# Designing a nanobody against a Roseburia inulinivorans DUF3848 protein

Our target is the DUF3848 domain-containing protein from Roseburia inulinivorans.

Target sequence: MVELYEKIKDCCELELTRRDHQLVKNVKQLIPDIMEFTNMILEPSNFDCDTDMYDTLKAHHMGIIQDLMDGMDNQDEVLVMDSLYGGLLEFISLFLEESE

Starting nanobody, numbered sequentially along the chain: DVQLVESGGGSVQAGGSLRLSCAASGKTSSIKAMGWFRQAPGKEREGVAAGIPVLDYTYYADSVKGRFTVSLDNAENTVYLQMNSLKPEDTALYYCAAGTNFLLFRLDVAYVDYWGQGTQVTVSS

A model of the two together, with the target as the first chain:
């Protein structure tokens, strides 16, 4: 989980720094890890919370993935960045323990 | 609407290989996932492999991992199934499937919106 967070963060921050229009290409390298996380979210048995909470979590994550797909399909780097840096990183952070 | 055209079925000896292909035509812009299901006589239809073309991401049933490979061609809306190390239990009618919801990639039949006619794969011992 932390490793995925850092990979996405580094990928997004590299684009913000270099602005070399390689974001879509670089994100393709992360797709296996992103989809492994997605598979974990899509499996209800991984969660010990009420059905309404799980449905909300699942719907939010699915929306993030749909935006990512739309961004990748259209080569829309702004949408890709928003879905990852603003969306998926924040979503993953819900599962991270705070450092003491 | 969407039409799925399959090819590549046939008969092989155990340990052999076959390659299936399926091309989508029509209003294909709505397709978010494509894949393969199969049905052996007397059994329920089961998911084999599927993927999300725009992400170039694929997902496999445990029974075929390491033996089967799905390939996706986003530009042509085509899915391929390379079947290696075939076993008699792989004998089935193989159906191409497509869906407008990407959750089809999890091999859930409820998310299939379009089916092909099926192609027979027969593996003899």

Every structure and binding outcome we discuss is computed, not measured.

## Round 1: L103F

When we model L103F, the complex is strongly destabilized. Leu103, in the binder's CDR3, rests against the target's Leu42 and Met62, and with phenylalanine there the model cannot place the nanobody reliably. The ring is still hydrophobic, but perhaps too broad and rigid for this spot.

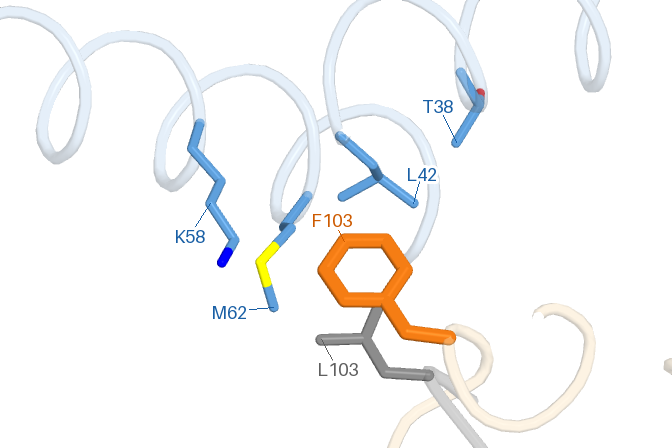
L103F near the target's Leu42, Lys58 and Met62, with the old side chain gray, the new one orange and target residues blue. The close-ups each come from a single predicted structure, whose polar contacts are dashed; the text follows the consensus of the predictions, so the two can differ.

## Round 2: R106E

From what the model says, R106E likely diminishes binding sharply. Arg106, also in CDR3, hydrogen-bonds to the target's Asn39, touches Leu42 and forms a salt bridge with Glu43. The variant has no dependable binding mode, presumably because glutamate cannot reproduce those polar contacts and brings like charges together.

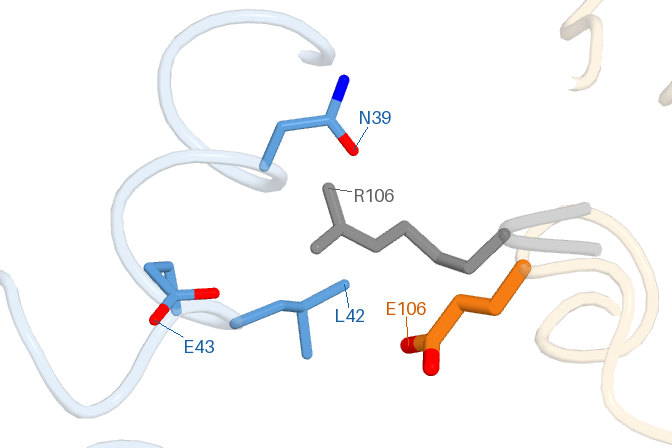
R106E beside the target's Asn39, Leu42 and Glu43.

## Round 3: L55Y

For L55Y, the predicted result is a large loss relative to the running best, still our starting design. Leu55, in CDR2, lies against the target's hydrophobic Ile31 and Met69. With tyrosine the placement becomes uncertain, suggesting a site that prefers a smaller, fully nonpolar side chain.

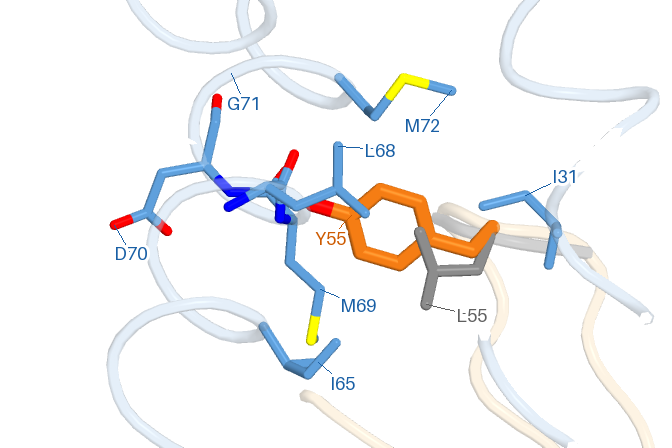
L55Y laid onto the earlier design's pose, near the target's Ile31, Met69 and Met72.

## Round 4: V54R

The predicted change in binding for V54R is a steep decrease. Next door in CDR2, Val54 contacts the target's Met69, Met72 and Asp73. You might imagine arginine pairing with that aspartate, but no trustworthy complex emerges. A long polar chain probably fits poorly where compact valine meets the methionines.

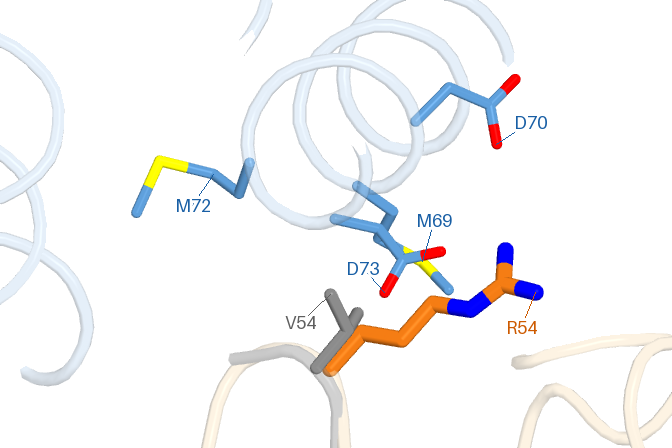
V54R with the target's Met69, Asp70, Met72 and Asp73.

## Round 5: K32I

Modeling K32I gives a much less stable complex. Lys32, in CDR1, leans on the target's Met69, and with isoleucine the model no longer settles on an arrangement. Isoleucine would seem a reasonable partner for methionine, so the contacts don't explain this one.

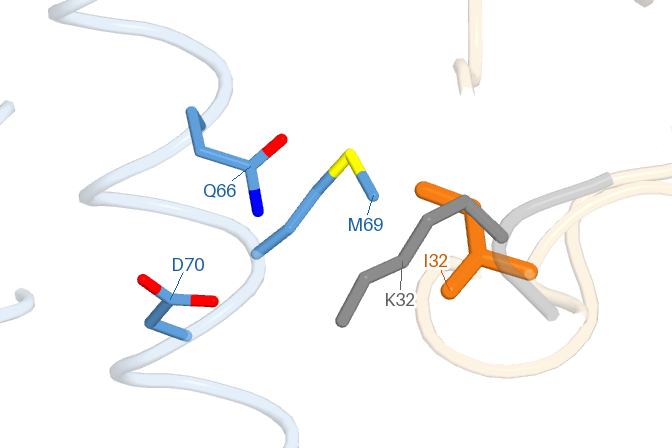
K32I near the target's Gln66, Met69 and Asp70.

## Round 6: L103E

According to the model, L103E likely enhances binding. Glutamate keeps leucine's contacts with the target's Leu42 and Met62 and adds a salt bridge to Lys58. The binder's Arg106 also gains a hydrogen bond to the backbone of target Asn39.

Why would glutamate suit a position where phenylalanine does not? Plausibly, its flexible carbon stem covers the hydrophobic surface while its charged tip reaches the lysine. We carry L103E forward.

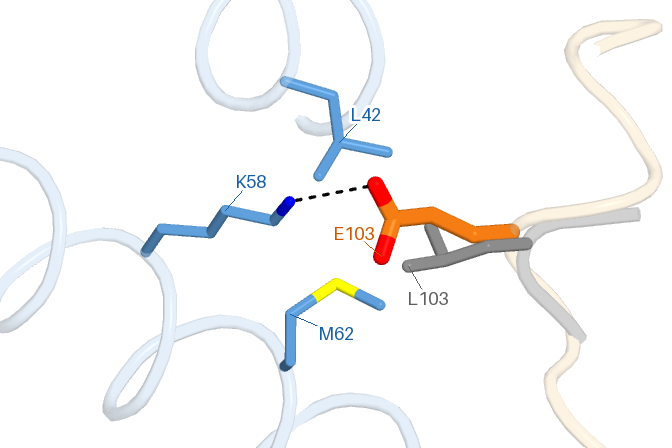
L103E with the target's Leu42, Lys58 and Met62.

## Round 7: F102V

With F102V, we get a predicted gain over the running best. Phe102, in CDR3, spans the target's Met62, Ile65 and Met69. Valine touches only Met69, and the binder's Glu103 loses its contact with Met62 too. So lost contacts accompany a better result, and cannot explain it. The smaller residue may let the loop sit more comfortably. The running best is now L103E + F102V.

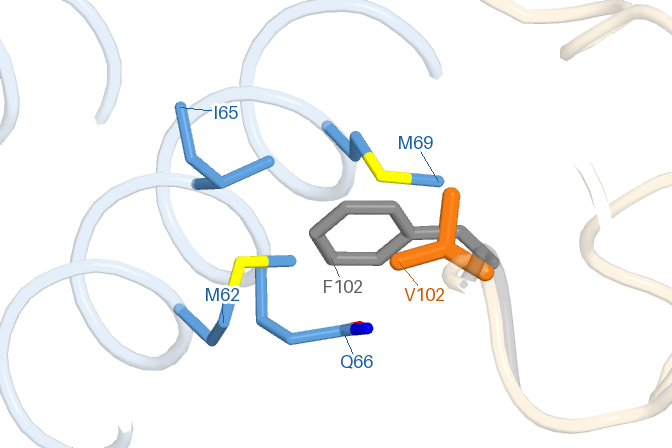
F102V facing the target's Met62, Ile65, Gln66 and Met69.

## Round 8: R106P

For R106P, the computed change in binding is a large decrease. The binder's Arg106 now hydrogen-bonds to both the side chain and backbone of target Asn39, besides contacting Leu42 and pairing with Glu43. Proline has neither a hydrogen-bond donor nor a charge, which may be why the docking becomes unreliable.

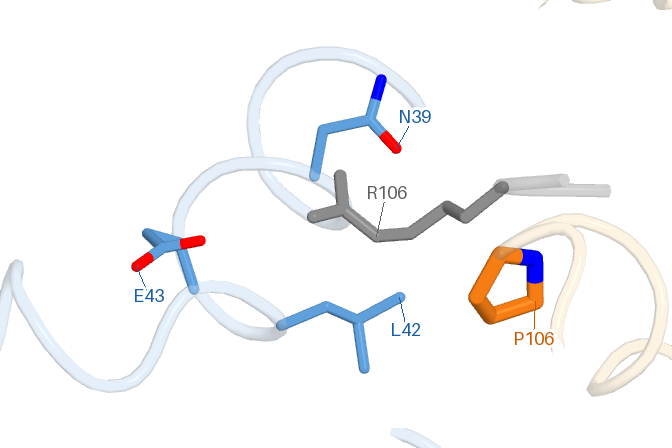
R106P beside the target's Asn39, Leu42 and Glu43.

## Round 9: R106Y

When R106Y is modeled, the complex is heavily destabilized. Tyrosine could in principle hydrogen-bond to the target's Asn39 and cover Leu42, but it cannot form arginine's salt bridge with Glu43. No convincing arrangement appears, so a polar tip alone seems insufficient.

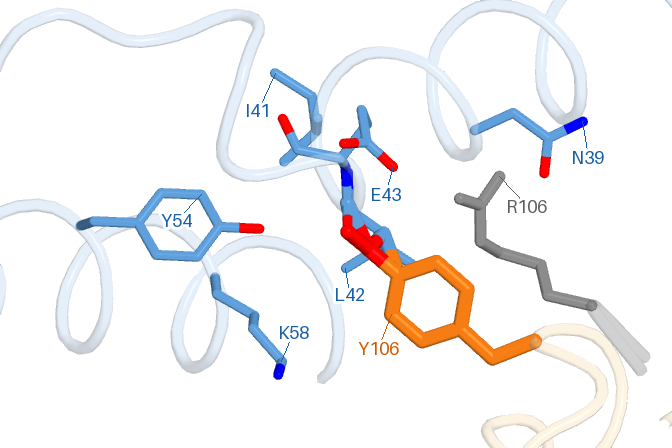
R106Y among target residues including Asn39, Leu42, Glu43 and Tyr54.

## Round 10: L55K

The model says L55K likely weakens binding a great deal. It puts a charge where the binder's leucine meets the target's Ile31 and Met69, and the nanobody's position becomes uncertain. Taken with the tyrosine result, this suggests the patch wants a moderately sized aliphatic partner.

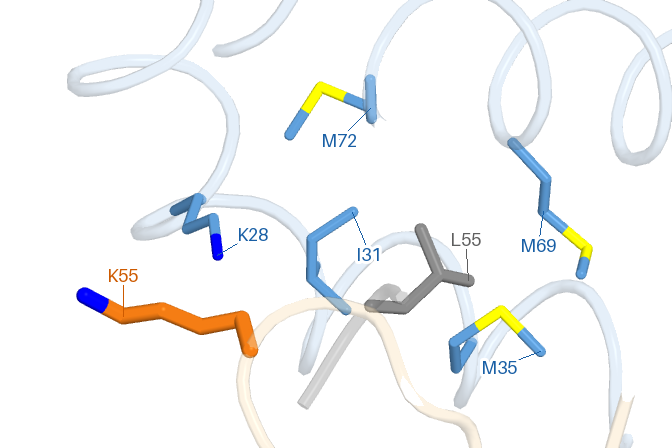
L55K laid onto the earlier design's pose, near the target's Lys28, Ile31, Met35 and Met69.

## Round 11: R106K

Turning to R106K, we find a large predicted loss against the running best. Lysine still touches the target's Leu42, but the hydrogen bonds to Asn39 and the salt bridge with Glu43 are gone. Notice that the charge is unchanged. What seems to matter is arginine's longer reach and its flat guanidinium group, which can engage several partners at once.

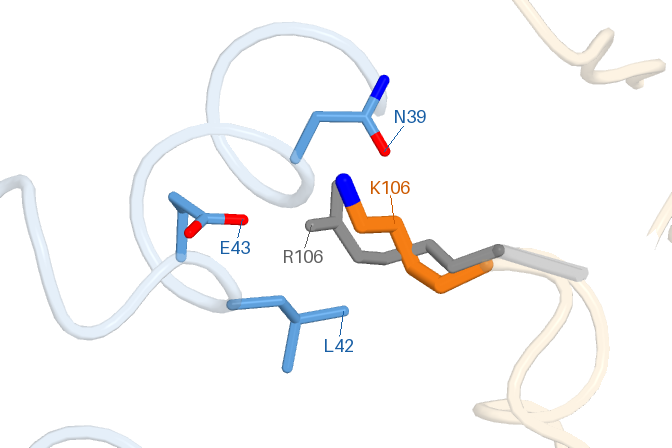
R106K with the target's Asn39, Leu42 and Glu43.

## Round 12: R106W

With R106W, predicted binding drops sharply. Tryptophan offers plenty of surface for the target's Leu42, yet the model finds no credible way to dock the variant. As with the other replacements here, the likely cost is losing arginine's combined hold on Asn39 and Glu43.

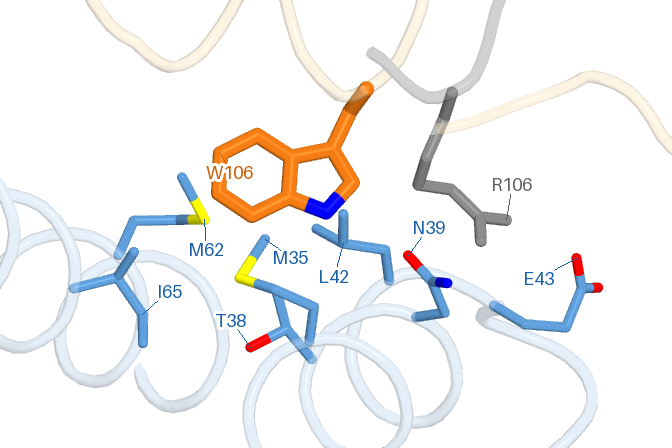
R106W among target residues including Met35, Asn39, Leu42 and Glu43.

## Round 13: I52W

Once I52W is modeled, the complex is far less stable. Ile52, in CDR2, touches the target's Met69, as do the binder's Lys32, Val54, Leu55 and Val102. With tryptophan we get no reliable placement, probably because so crowded a neighborhood has no room for an indole.

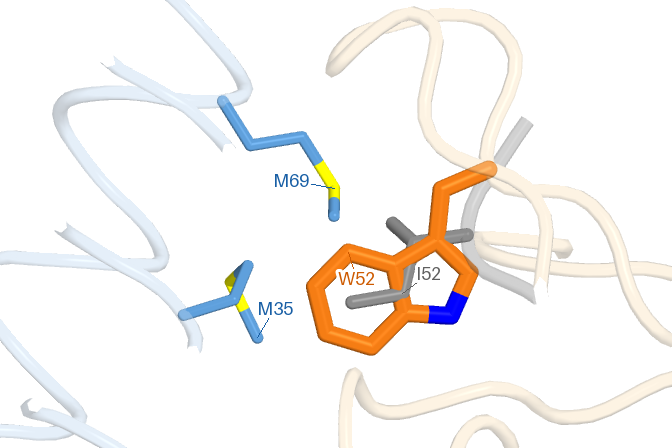
I52W near the target's Met35 and Met69.

## Round 14: Y57W

Going by the model, Y57W likely reduces binding substantially. Tyr57, in CDR2, lies along a target helix, covering Ile31, Pro32 and Met35 and hydrogen-bonding to Asn39. Tryptophan keeps Pro32 and Met35 and picks up Glu36, but gives up Ile31 and the hydrogen bond. Apparently this position needs tyrosine's shape and hydroxyl more than extra ring area.

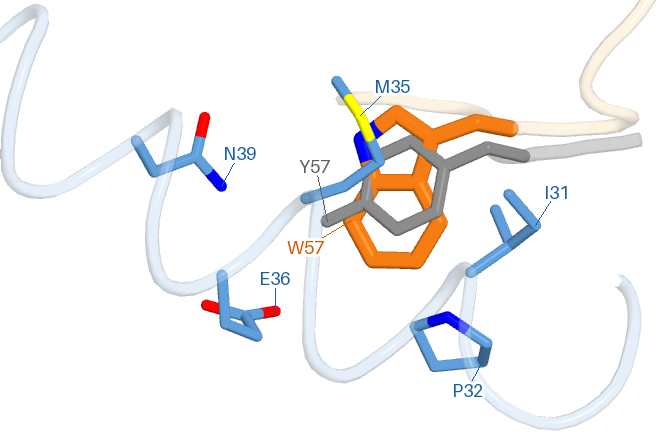
Y57W along the target's Ile31, Pro32, Met35, Glu36 and Asn39.

## Round 15: F105Y

For F105Y, the predicted result is a gain over the running best. Phe105, in CDR3, sits against the target's Met35, Asn39 and Leu42. Tyrosine preserves the hydrophobic contacts and now hydrogen-bonds to Asn39, while the binder's Arg106 loses its bond to that residue's backbone. The trade appears worthwhile, perhaps because the ring now suits both its nonpolar and polar neighbors. We carry L103E + F102V + F105Y forward.

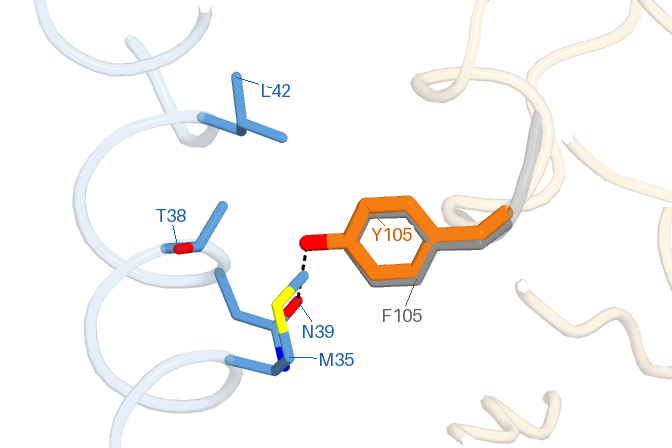
F105Y with the target's Met35, Thr38, Asn39 and Leu42.

## Round 16: Y105G

The modeled change in binding for Y105G is a large decrease. Glycine removes the binder side chain that covers the target's Met35 and Leu42 and bonds to Asn39. The model cannot seat this variant with any certainty, as you would expect if the ring is an anchor.

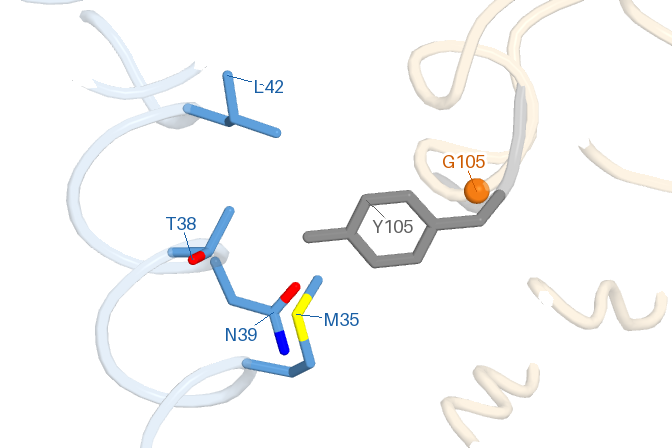
Y105G laid onto the earlier design's pose, beside the target's Met35, Thr38, Asn39 and Leu42.

## Round 17: Y105V

When we model Y105V, the complex is greatly destabilized, and its geometry is left in doubt. Valine is hydrophobic, but probably too short to span the target's Met35 and Leu42, and it has no hydroxyl for Asn39. Since both phenylalanine and tyrosine are accommodated, we can infer that the ring matters most.

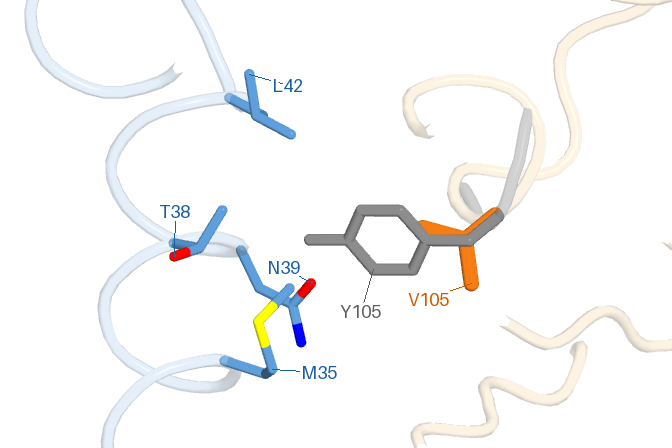
Y105V laid onto the earlier design's pose, beside the target's Met35, Thr38, Asn39 and Leu42.

## Round 18: V54Q

From what the model says, V54Q likely diminishes binding, though less severely than arginine does here. In the running best, Val54 touches the target's Met69 and Asp73, and glutamine keeps only Met69. Elsewhere, the binder's Leu55 gains contact with target Met35 and its Tyr57 hydrogen-bonds to target Glu36, but its Lys32 leaves Met69. A longer polar residue again seems to disturb the fit, so valine stays.

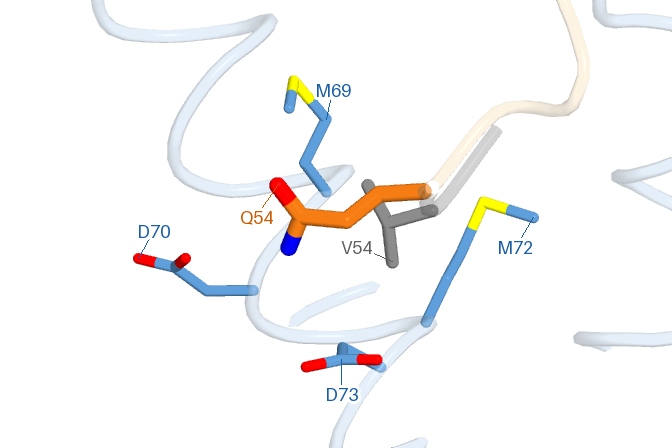
V54Q with the target's Met69, Asp70, Met72 and Asp73.

## What this target wants from a binder

Our best design overall is L103E + F102V + F105Y, predicted to bind far better than the start, with a confidently modeled interface.

Final sequence: DVQLVESGGGSVQAGGSLRLSCAASGKTSSIKAMGWFRQAPGKEREGVAAGIPVLDYTYYADSVKGRFTVSLDNAENTVYLQMNSLKPEDTALYYCAAGTNVELYRLDVAYVDYWGQGTQVTVSS

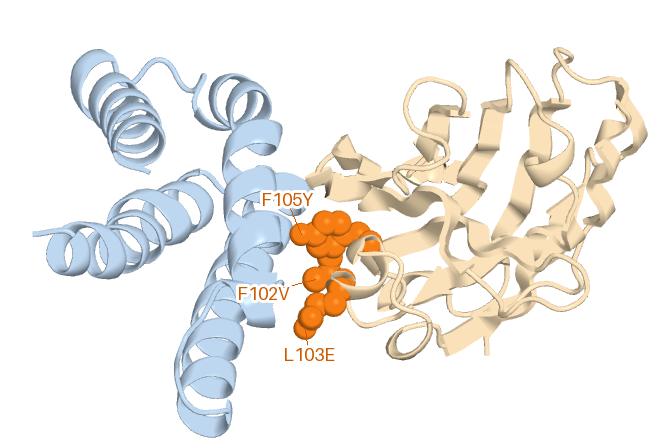
The final complex, with the target pale blue, the binder pale orange and the side chains that differ from the start as orange spheres.

Around the target's Met69, Ile31 and Met72, the predictions favor compact aliphatic side chains: the binder's Ile52, Val54, Leu55 and Val102. They also favor keeping Lys32 over isoleucine, for reasons that remain unclear.

Along the helix bearing the target's Met35, Asn39 and Leu42, they favor tyrosines at binder positions 57 and 105, each laying a ring on hydrophobic surface and hydrogen-bonding to Asn39. The binder's Tyr59 touches Asn39 too, but is untested.

For the target's charges, they favor Arg106 opposite Glu43 and Glu103 opposite Lys58. That lysine also hydrogen-bonds to the binder's untested Tyr111 in the final model.

And what should you avoid? The predictions disfavor large rings at binder positions 52, 55 and 103, long polar side chains at 54 and 55, tryptophan at 57, losing the ring at 105, and every replacement tried for Arg106, even lysine.